The target is a NUDIX hydrolase from Mimiviridae.

Target sequence: MSLPVPHCAGIIVFKGEETVLVSTDRGNLSFPKGKRNKGETDLQTAWRETNEETGLTQEHIKLLEGVYFDEYTRKGNLSVRYFVGVLIKEHKNFTFDPTELACVAWYCVEDACKLEKLKEERREILKKAYEIYKQI

Starting binder sequence: QSEIEAAKIILQQILKEMRKAIREMEDNGDEDYAKKMKSMIRQLYKDYNGSDDKIAELAKELVSFYPEFMKEYEEEKKKKKEEQQ

Structure prediction before any mutation:
């Protein structure tokens, strides 16, 4: 018996007091995330999509063991599972598919938590994830 | 340094136009043209690997490519329309 599987997965990545957010031309912000491929676990999806959307790899990010946050649809279905990680190796520039994403950047967590383009559910997730990250 | 920042602005502008064009092609059912444009953008980005040293060249290549691509696409659309008459 398998647990409900999210449609999408991603990784919330912290560096100092910053996190990575991505956007399309519509301007709405999200954590790096994307749809699960057939046969993938949510963790495999999270790594693949984070690698695709930022260029950050398992070399750059150390995951917080056992930590994740779930985002739900308006109907209450599990939409996205976000793992949480910390940048442990310097990187030069983000690499991403510029036909799909308009922007990939570090945002100050405090500022990001006030942005209307980061929807309220994601702002709450960011706050909770950041509190856990700061205890490390 | 200021040349790199100017090139980044140009790059952002041309990519926004190209993303809009890709969406319009997809909405029109012209998937082959949309895929060709995406493929070119992806190839050029791989070649530069996000390097600031080469961003001006990347911007220049896209600015050169885009108008020629759109001219060819529009000509092909015109031919197809005439054949359906």
């Amino acid at each position: 018996m398998s647990l409900p599987v999210p449609h999408c997965a991603g990784i919330i990545v912290f560096k100092g007091e910053e996190t990575v957010l991505v956007s399309t031309d519509r301007g709405n912000l999200s954590f790096p995330k994307g749809k699960r491929n057939k046969g993938e676990t949510d963790l495999q999806t999270a790594w693949r999509e984070t690698n695709e959307e930022t260029g950050l790899t398992q070399e750059h990010i150390k995951l917080l063991e056992g930590v994740y946050f779930d985002e739900y649809t308006r109907k209450g279905n599990l939409s996205v599972r976000y793992f949480v990680g910390v940048l442990i190796k310097e990187h030069k520039n983000f690499t991403f598919d510029p036909t799909e994403l308009a922007c990939v950047a570090w945002y100050c967590v405090e500022d990001a938590c006030k942005l209307e383009k980061l929807k309220e559910e994601r702002r709450e997730i960011l706050k909770k994830a950041y509190e856990i990250y700061k205890q490390i | 340094q200021s040349e790199i920042e100017a090139a980044k602005i140009i790059l952002q502008q041309i990519l926004k136009e190209m993303r809009k064009a890709i969406r319009e092609m997809e909405d029109n059912g012209d998937e082959d043209y949309a895929k060709k444009m995406k493929s070119m953008i992806r190839q050029l980005y791989k070649d530069y690997n996000g390097s600031d040293d080469k961003i001006a060249e990347l911007a220049k290549e896209l600015v050169s490519f885009y108008p020629e691509f759109m001219k060819e696409y529009e000509e092909e659309k015109k031919k197809k329309k005439e054949e359906q008459q």

All structures and outcomes here are computed, so variants are judged by their predicted interfaces and not by measured affinities.

The variant p.Leu15Ile/p.Lys38Glu/p.Asp52Thr ranks far lower than the starting binder, its parent sequence. It cannot be placed on the target with confidence. In the parent, binder Leu15 in helix 1 rests against target Pro98, Lys38 in helix 2 lies against target Thr99, and Asp52 in helix 3 grazes target Asn93. Glutamate at 38 brings negative charge toward the target's Asp97 and Glu100, a plausible source of repulsion, though the other mutations may contribute.

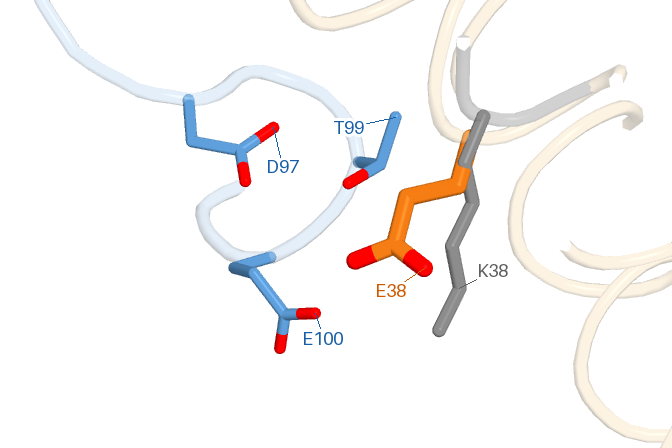
p.Lys38Glu overlaid on the parent's pose near target Asp97, Thr99 and Glu100, with the old side chain gray, the new one orange and target residues blue. Each close-up shows one of several predicted models, with close polar atoms joined by dashes; the text counts only contacts that most of the models share.

With p.Lys16Pro/p.Lys38Phe/p.Tyr45His, the binder scores far below the parent sequence. No reliable binding mode emerges. Lys16 only brushes target Asp25, but proline lacks a backbone amide hydrogen and could disrupt helix 1. In helix 2, phenylalanine removes the charge at 38, and histidine puts a more polar ring where Tyr45 meets target Pro98.

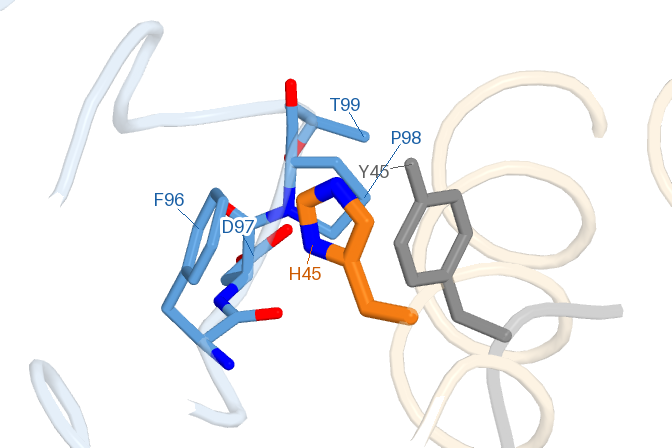
p.Tyr45His overlaid on the parent's pose, with target Phe96, Asp97, Pro98 and Thr99.

The combination p.Leu15Val/p.Arg42Leu/p.Asp52Asn is expected to be a much weaker binder. Its position on the target is uncertain. Arg42, in the binder's helix 2, forms a salt bridge with target Asp97 that leucine cannot make. Valine also has less reach toward Pro98 than Leu15, and asparagine removes the charge near Asn93.

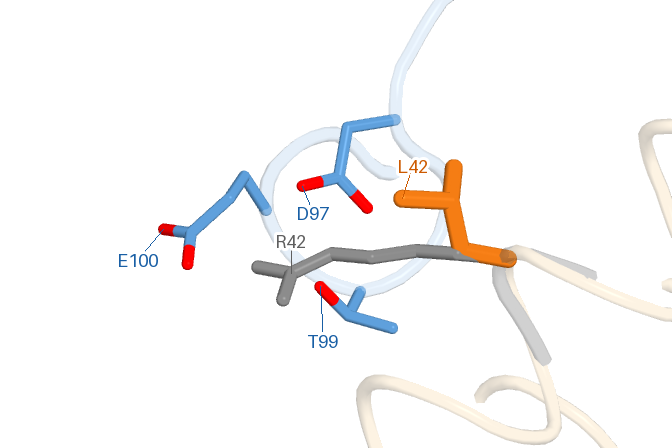
p.Arg42Leu overlaid on the parent's pose, with target Asp97, Thr99 and Glu100.

Changing helix 2 by p.Ile41Val/p.Arg42His/p.Tyr45Glu gives a variant far inferior by the score. The model finds no dependable placement. Valine trims the surface that Ile41 presents to target Pro98 and Thr99. Histidine, shorter than arginine and mostly neutral, is a poor partner for Asp97, while glutamate at 45 sets an acid against the nonpolar ring of Pro98.

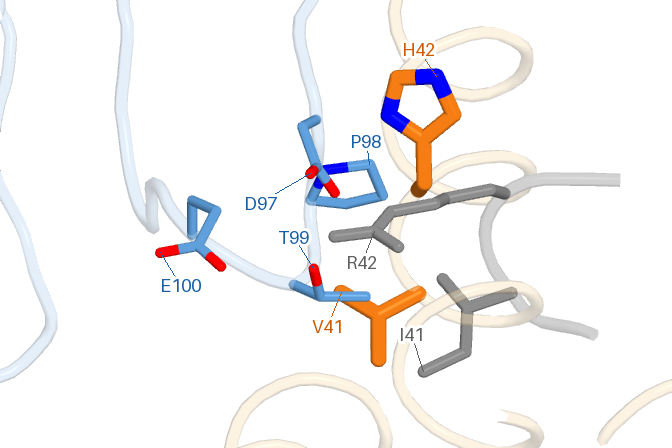
p.Arg42His and p.Ile41Val overlaid on the parent's pose, with target Asp97, Pro98, Thr99 and Glu100.

Next, p.Ile22Thr/p.Arg23Gln/p.Gly50Ile ranks far below the parent sequence. The predicted complex is unreliable. In the parent's helix 1, Ile22 touches target Thr99 and Arg23 pairs with target Asp25; the mutations reduce the nonpolar surface of one and remove the charge of the other. Gly50, in the loop after helix 2, hydrogen-bonds through its backbone to target Asn93, and isoleucine may not allow the same backbone shape.

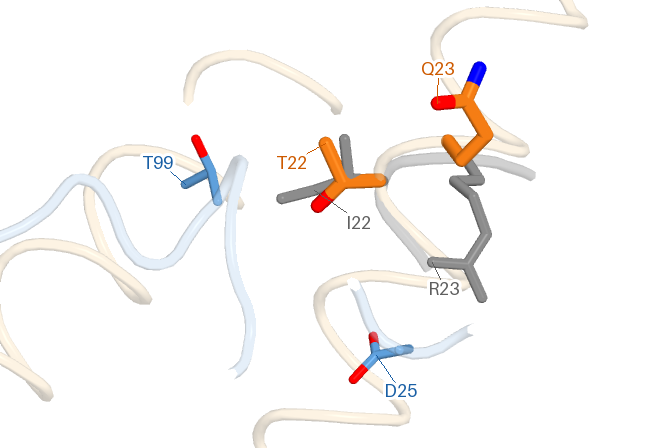
p.Arg23Gln and p.Ile22Thr, with target Asp25 and Thr99.

A much weaker binder is predicted for p.Leu15Ile/p.Lys38Glu/p.Asp52Asn. Like the first variant, from which it differs only at 52, it has no convincing placement. This casts suspicion on the shared mutations, the reshaped side chain against Pro98 and the reversed charge beside Thr99, although neither variant keeps Asp52.

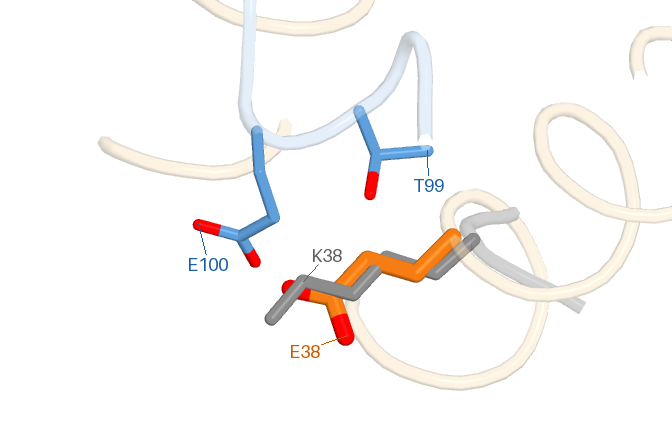
p.Lys38Glu overlaid on the parent's pose, with target Thr99 and Glu100.

The variant p.Arg19Glu/p.Ile41Val/p.Arg42Lys scores far below the parent sequence. It does not dock reliably. Binder Arg19, in helix 1, lies against target Asp25, Thr99 and Ala102, forms a salt bridge with Asp25 and hydrogen-bonds to the backbone of Pro98. Glutamate would repel Asp25 and cannot donate that hydrogen bond. Lysine at 42 keeps the charge facing Asp97 but lacks arginine's broad guanidinium group, and valine again shortens position 41.

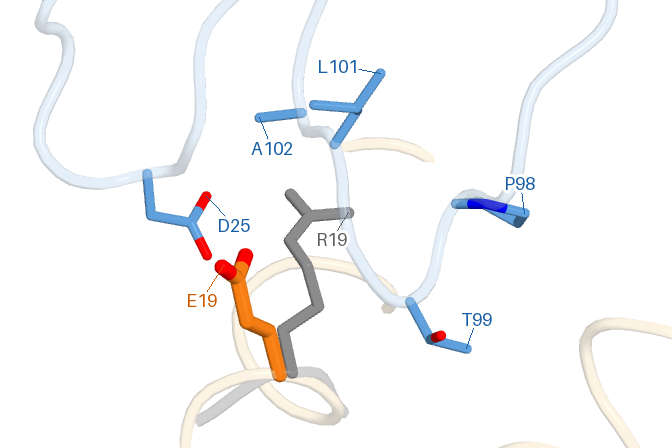
p.Arg19Glu overlaid on the parent's pose, with target Asp25, Pro98, Thr99, Leu101 and Ala102.

For p.Glu31Leu/p.Glu61Gln/p.Lys78Gly, the ranking is essentially unchanged, and the parent sequence is kept. Position 31 in helix 2 and positions 61 and 78 in helix 3 make no lasting contact with the target, before or after mutation. The salt bridge from binder Arg23 to target Asp25 disappears, which suggests that it is dispensable.

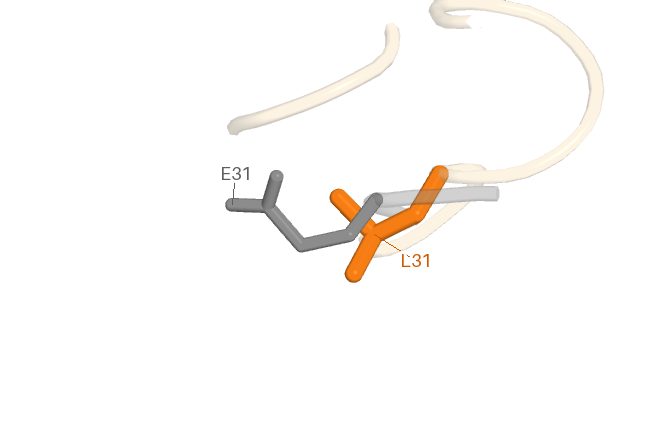
p.Glu31Leu, with no target residue close enough to draw.

By the score, p.Arg19His/p.Tyr45Trp/p.Gly50Arg is far inferior to the parent sequence. No trustworthy complex is predicted. Histidine is probably too short to link target Asp25 and the Pro98 backbone as Arg19 does. Tryptophan adds bulk against Pro98, and arginine replaces the flexible glycine beside Asn93.

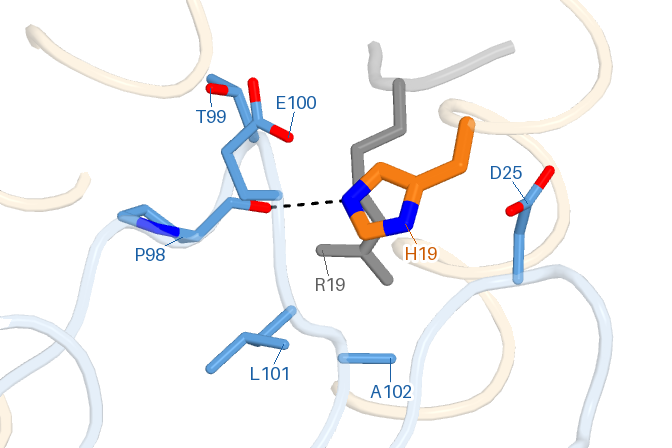
p.Arg19His, with target Asp25, Pro98, Thr99, Glu100, Leu101 and Ala102.

The mutations p.Leu15Trp/p.Arg23Lys/p.Asn49Gln together rank far lower. The binder's placement is again unresolved. Lysine preserves the charge facing target Asp25, and loop residue Asn49 only skims target Thr95. The most drastic change is tryptophan, which may not fit where Leu15 meets Pro98, though its effect is not isolated.

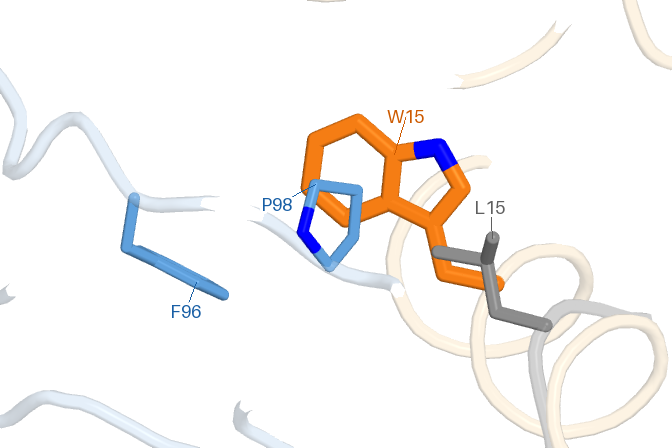
p.Leu15Trp, with target Phe96 and Pro98.

The variant p.Leu44Arg/p.Asn49Gly/p.Ser51Asp is expected to be a stronger binder and becomes the parent sequence. None of the new residues, in helix 2 and the following loop, touches the target steadily. The faint contact of Asn49 with Thr95 is gone, as is the Arg23 salt bridge to Asp25. Contacts at the mutated positions therefore do not explain the gain. Glycine and aspartate are common in turns and might favor a useful loop shape, but no single mutation can be credited.

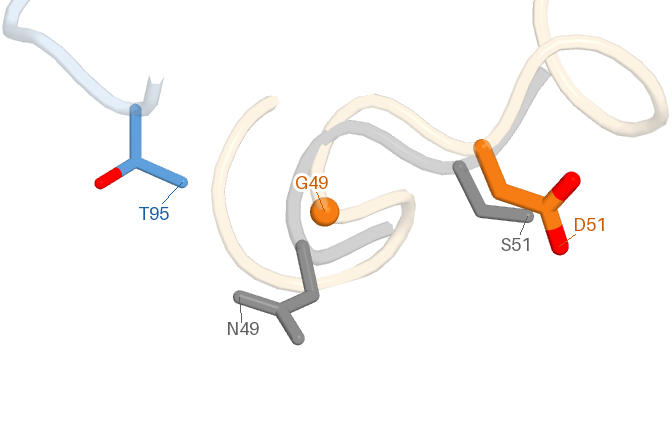
p.Asn49Gly and p.Ser51Asp, with target Thr95.

Against this new parent sequence, p.Ile22Tyr/p.Lys38Thr/p.Gly50Thr scores far lower. It yields no credible binding mode. Tyrosine adds a ring and a hydroxyl where Ile22 meets target Thr99, and threonine at 38 gives up lysine's length and charge. As with isoleucine and arginine earlier, a side chain at 50 may strain the loop that bonds to Asn93.

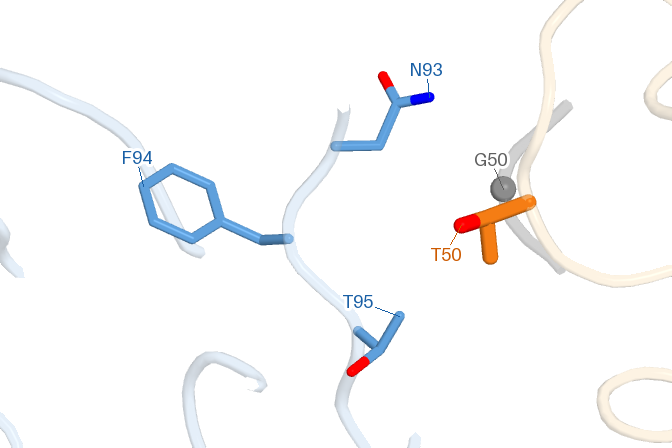
p.Gly50Thr, with target Asn93, Phe94 and Thr95.

A far lower rank goes to p.Leu15Met/p.Arg19Ala/p.Arg42Asn. The model cannot settle on an interface. In the current parent, Arg42 forms salt bridges with target Asp97 and Glu100 and a hydrogen bond with Thr99, a network that short, neutral asparagine is unlikely to maintain. Alanine removes the side chain with which Arg19 holds Asp25 and Pro98. These losses could mask any effect of methionine against Pro98.

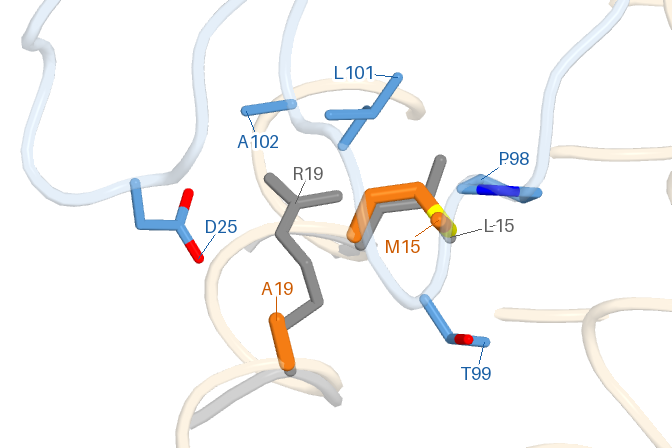
p.Arg19Ala and p.Leu15Met overlaid on the parent's pose, with target Asp25, Pro98, Thr99, Leu101 and Ala102.

The variant p.Leu15Glu/p.Arg19Tyr/p.Arg42Tyr is predicted to bind much more weakly. Its docking is uncertain. Tyrosines are large, but cannot replace the arginines' salt bridges to target Asp25, Asp97 and Glu100. Glutamate at 15 also swaps a nonpolar contact with Pro98 for a negative charge near an already acidic loop.

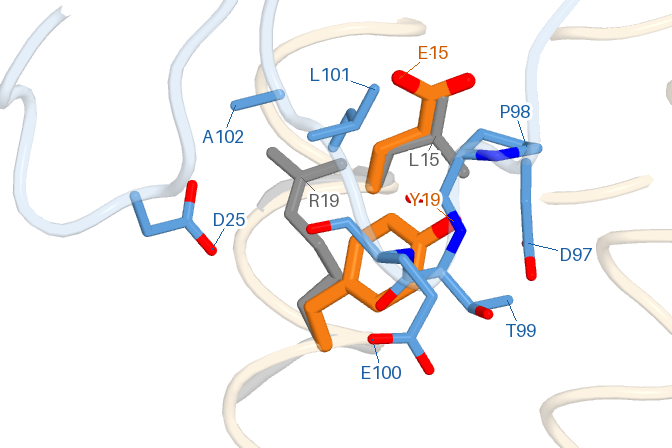
p.Arg19Tyr and p.Leu15Glu overlaid on the parent's pose, with target Asp25, Asp97, Pro98, Thr99, Glu100, Leu101 and Ala102.

With p.Ile22Phe/p.Lys38Arg/p.Tyr45Ala, the binder scores about level with the parent sequence, which stays in place. Phe22 and Arg38 both keep contact with target Thr99, and Arg38 adds a salt bridge to Glu100. Arg23 regains its bridge to Asp25 and hydrogen-bonds to the Thr99 backbone. Ala45 still touches Pro98, so an aromatic ring is not essential there in this combination. The added bonds may be offset by the smaller side chain at 45, or may simply matter little.

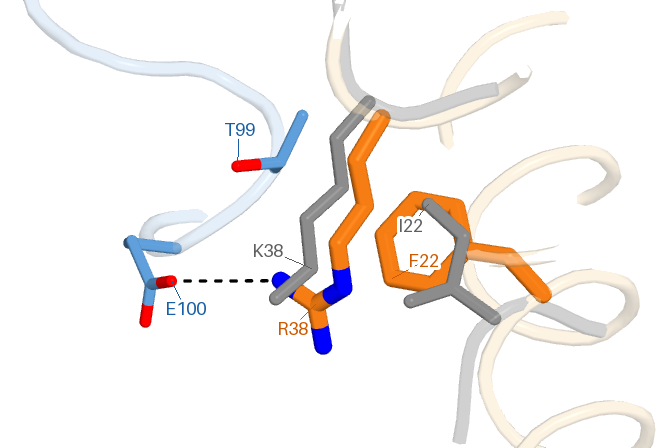
p.Lys38Arg and p.Ile22Phe, with target Thr99 and Glu100.

The combination p.Lys16Gln/p.Arg19Tyr/p.Arg42Lys is far inferior by the score. It cannot be positioned with confidence. Glutamine and tyrosine both remove positive charge near target Asp25, and lysine may be unable to engage Asp97, Thr99 and Glu100 together as Arg42 does. Both variants carrying Lys42 also lose Arg19, so the cost of lysine alone is unknown.

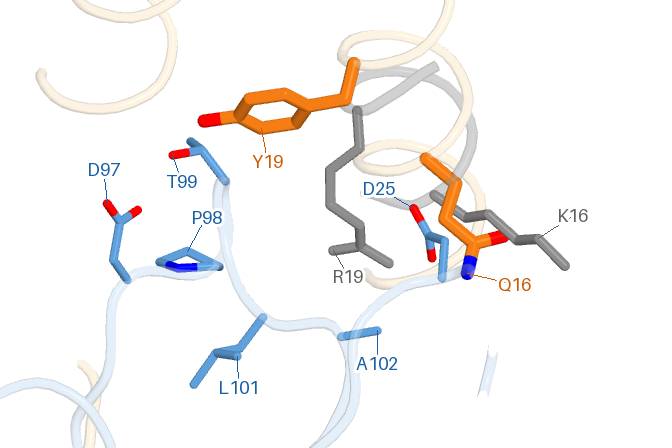
p.Arg19Tyr and p.Lys16Gln overlaid on the parent's pose, with target Asp25, Asp97, Pro98, Thr99, Leu101 and Ala102.

The variant p.Ile10Gln/p.Asn28Leu/p.Ala56Ile ranks higher than the parent sequence and is carried forward. Positions 10 and 28 in helix 1 and 56 in helix 3 have no persistent target contact, before or after. Elsewhere, binder Arg23 recovers its salt bridge to target Asp25, Lys38 gains one to Glu100, and Tyr48 settles against Thr95. The effect appears indirect, perhaps through adjusted helix packing, and cannot be assigned to one mutation.

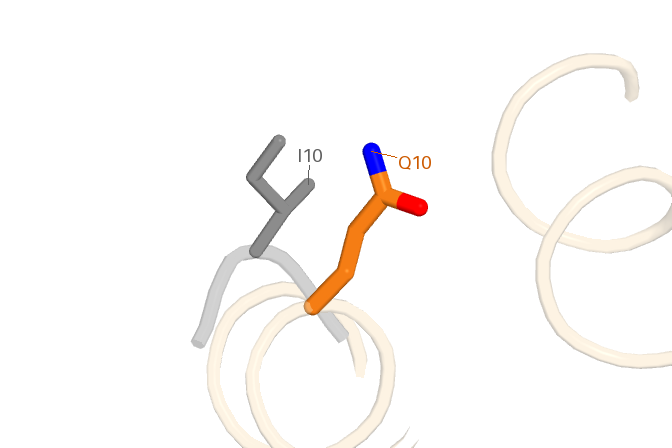
p.Ile10Gln, with no target residue close enough to draw.

The best design is therefore p.Ile10Gln/p.Asn28Leu/p.Leu44Arg/p.Asn49Gly/p.Ser51Asp/p.Ala56Ile, which ranks far above the starting binder and has a confidently predicted interface.

Final binder sequence: QSEIEAAKIQLQQILKEMRKAIREMEDLGDEDYAKKMKSMIRQRYKDYGGDDDKIIELAKELVSFYPEFMKEYEEEKKKKKEEQQ

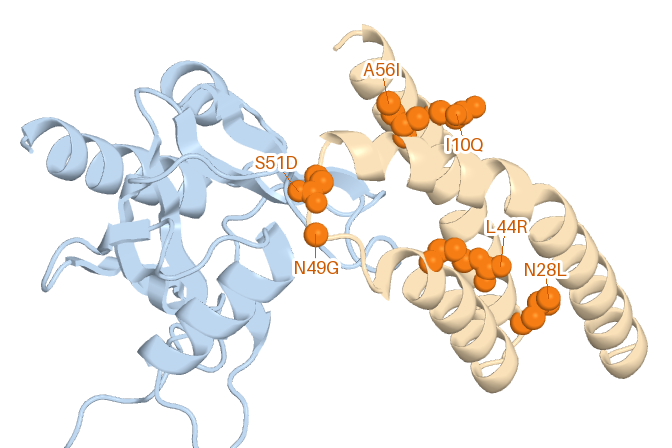
The final complex, with the target pale blue, the binder pale orange and side chains that differ from the start as orange spheres.

Against this target, the predictions favor long, positively charged side chains around a small nonpolar contact, mostly on the loop from Lys92 to Leu101. Binder Arg19 and Arg23 face target Asp25, with Arg19 also bonding to the Pro98 backbone. Arg42 engages Asp97, Thr99 and Glu100, and lysine or arginine at 38 can reach Glu100. Between these charges, Leu15 and Tyr45 cover target Pro98 and Ile41 meets Thr99, although alanine at 45 and phenylalanine at 22 are tolerated alongside Arg38.

At the other end of that target loop, the final model favors mainly polar partners. Binder Lys8, Asp52 and the Gly50 backbone hydrogen-bond to Asn93, Tyr48 lies against Thr95, and Asp51, without a steady contact when introduced, now forms a salt bridge with Lys92.

The predictions argue against acids facing the Asp97 to Glu100 stretch or Asp25, and against replacing Leu15, Arg19, Ile41, Arg42 or Gly50. Every variant altering one of these ranks far lower, though always with other mutations present. Both gains come from keeping those residues and changing positions with little or no direct contact with the target.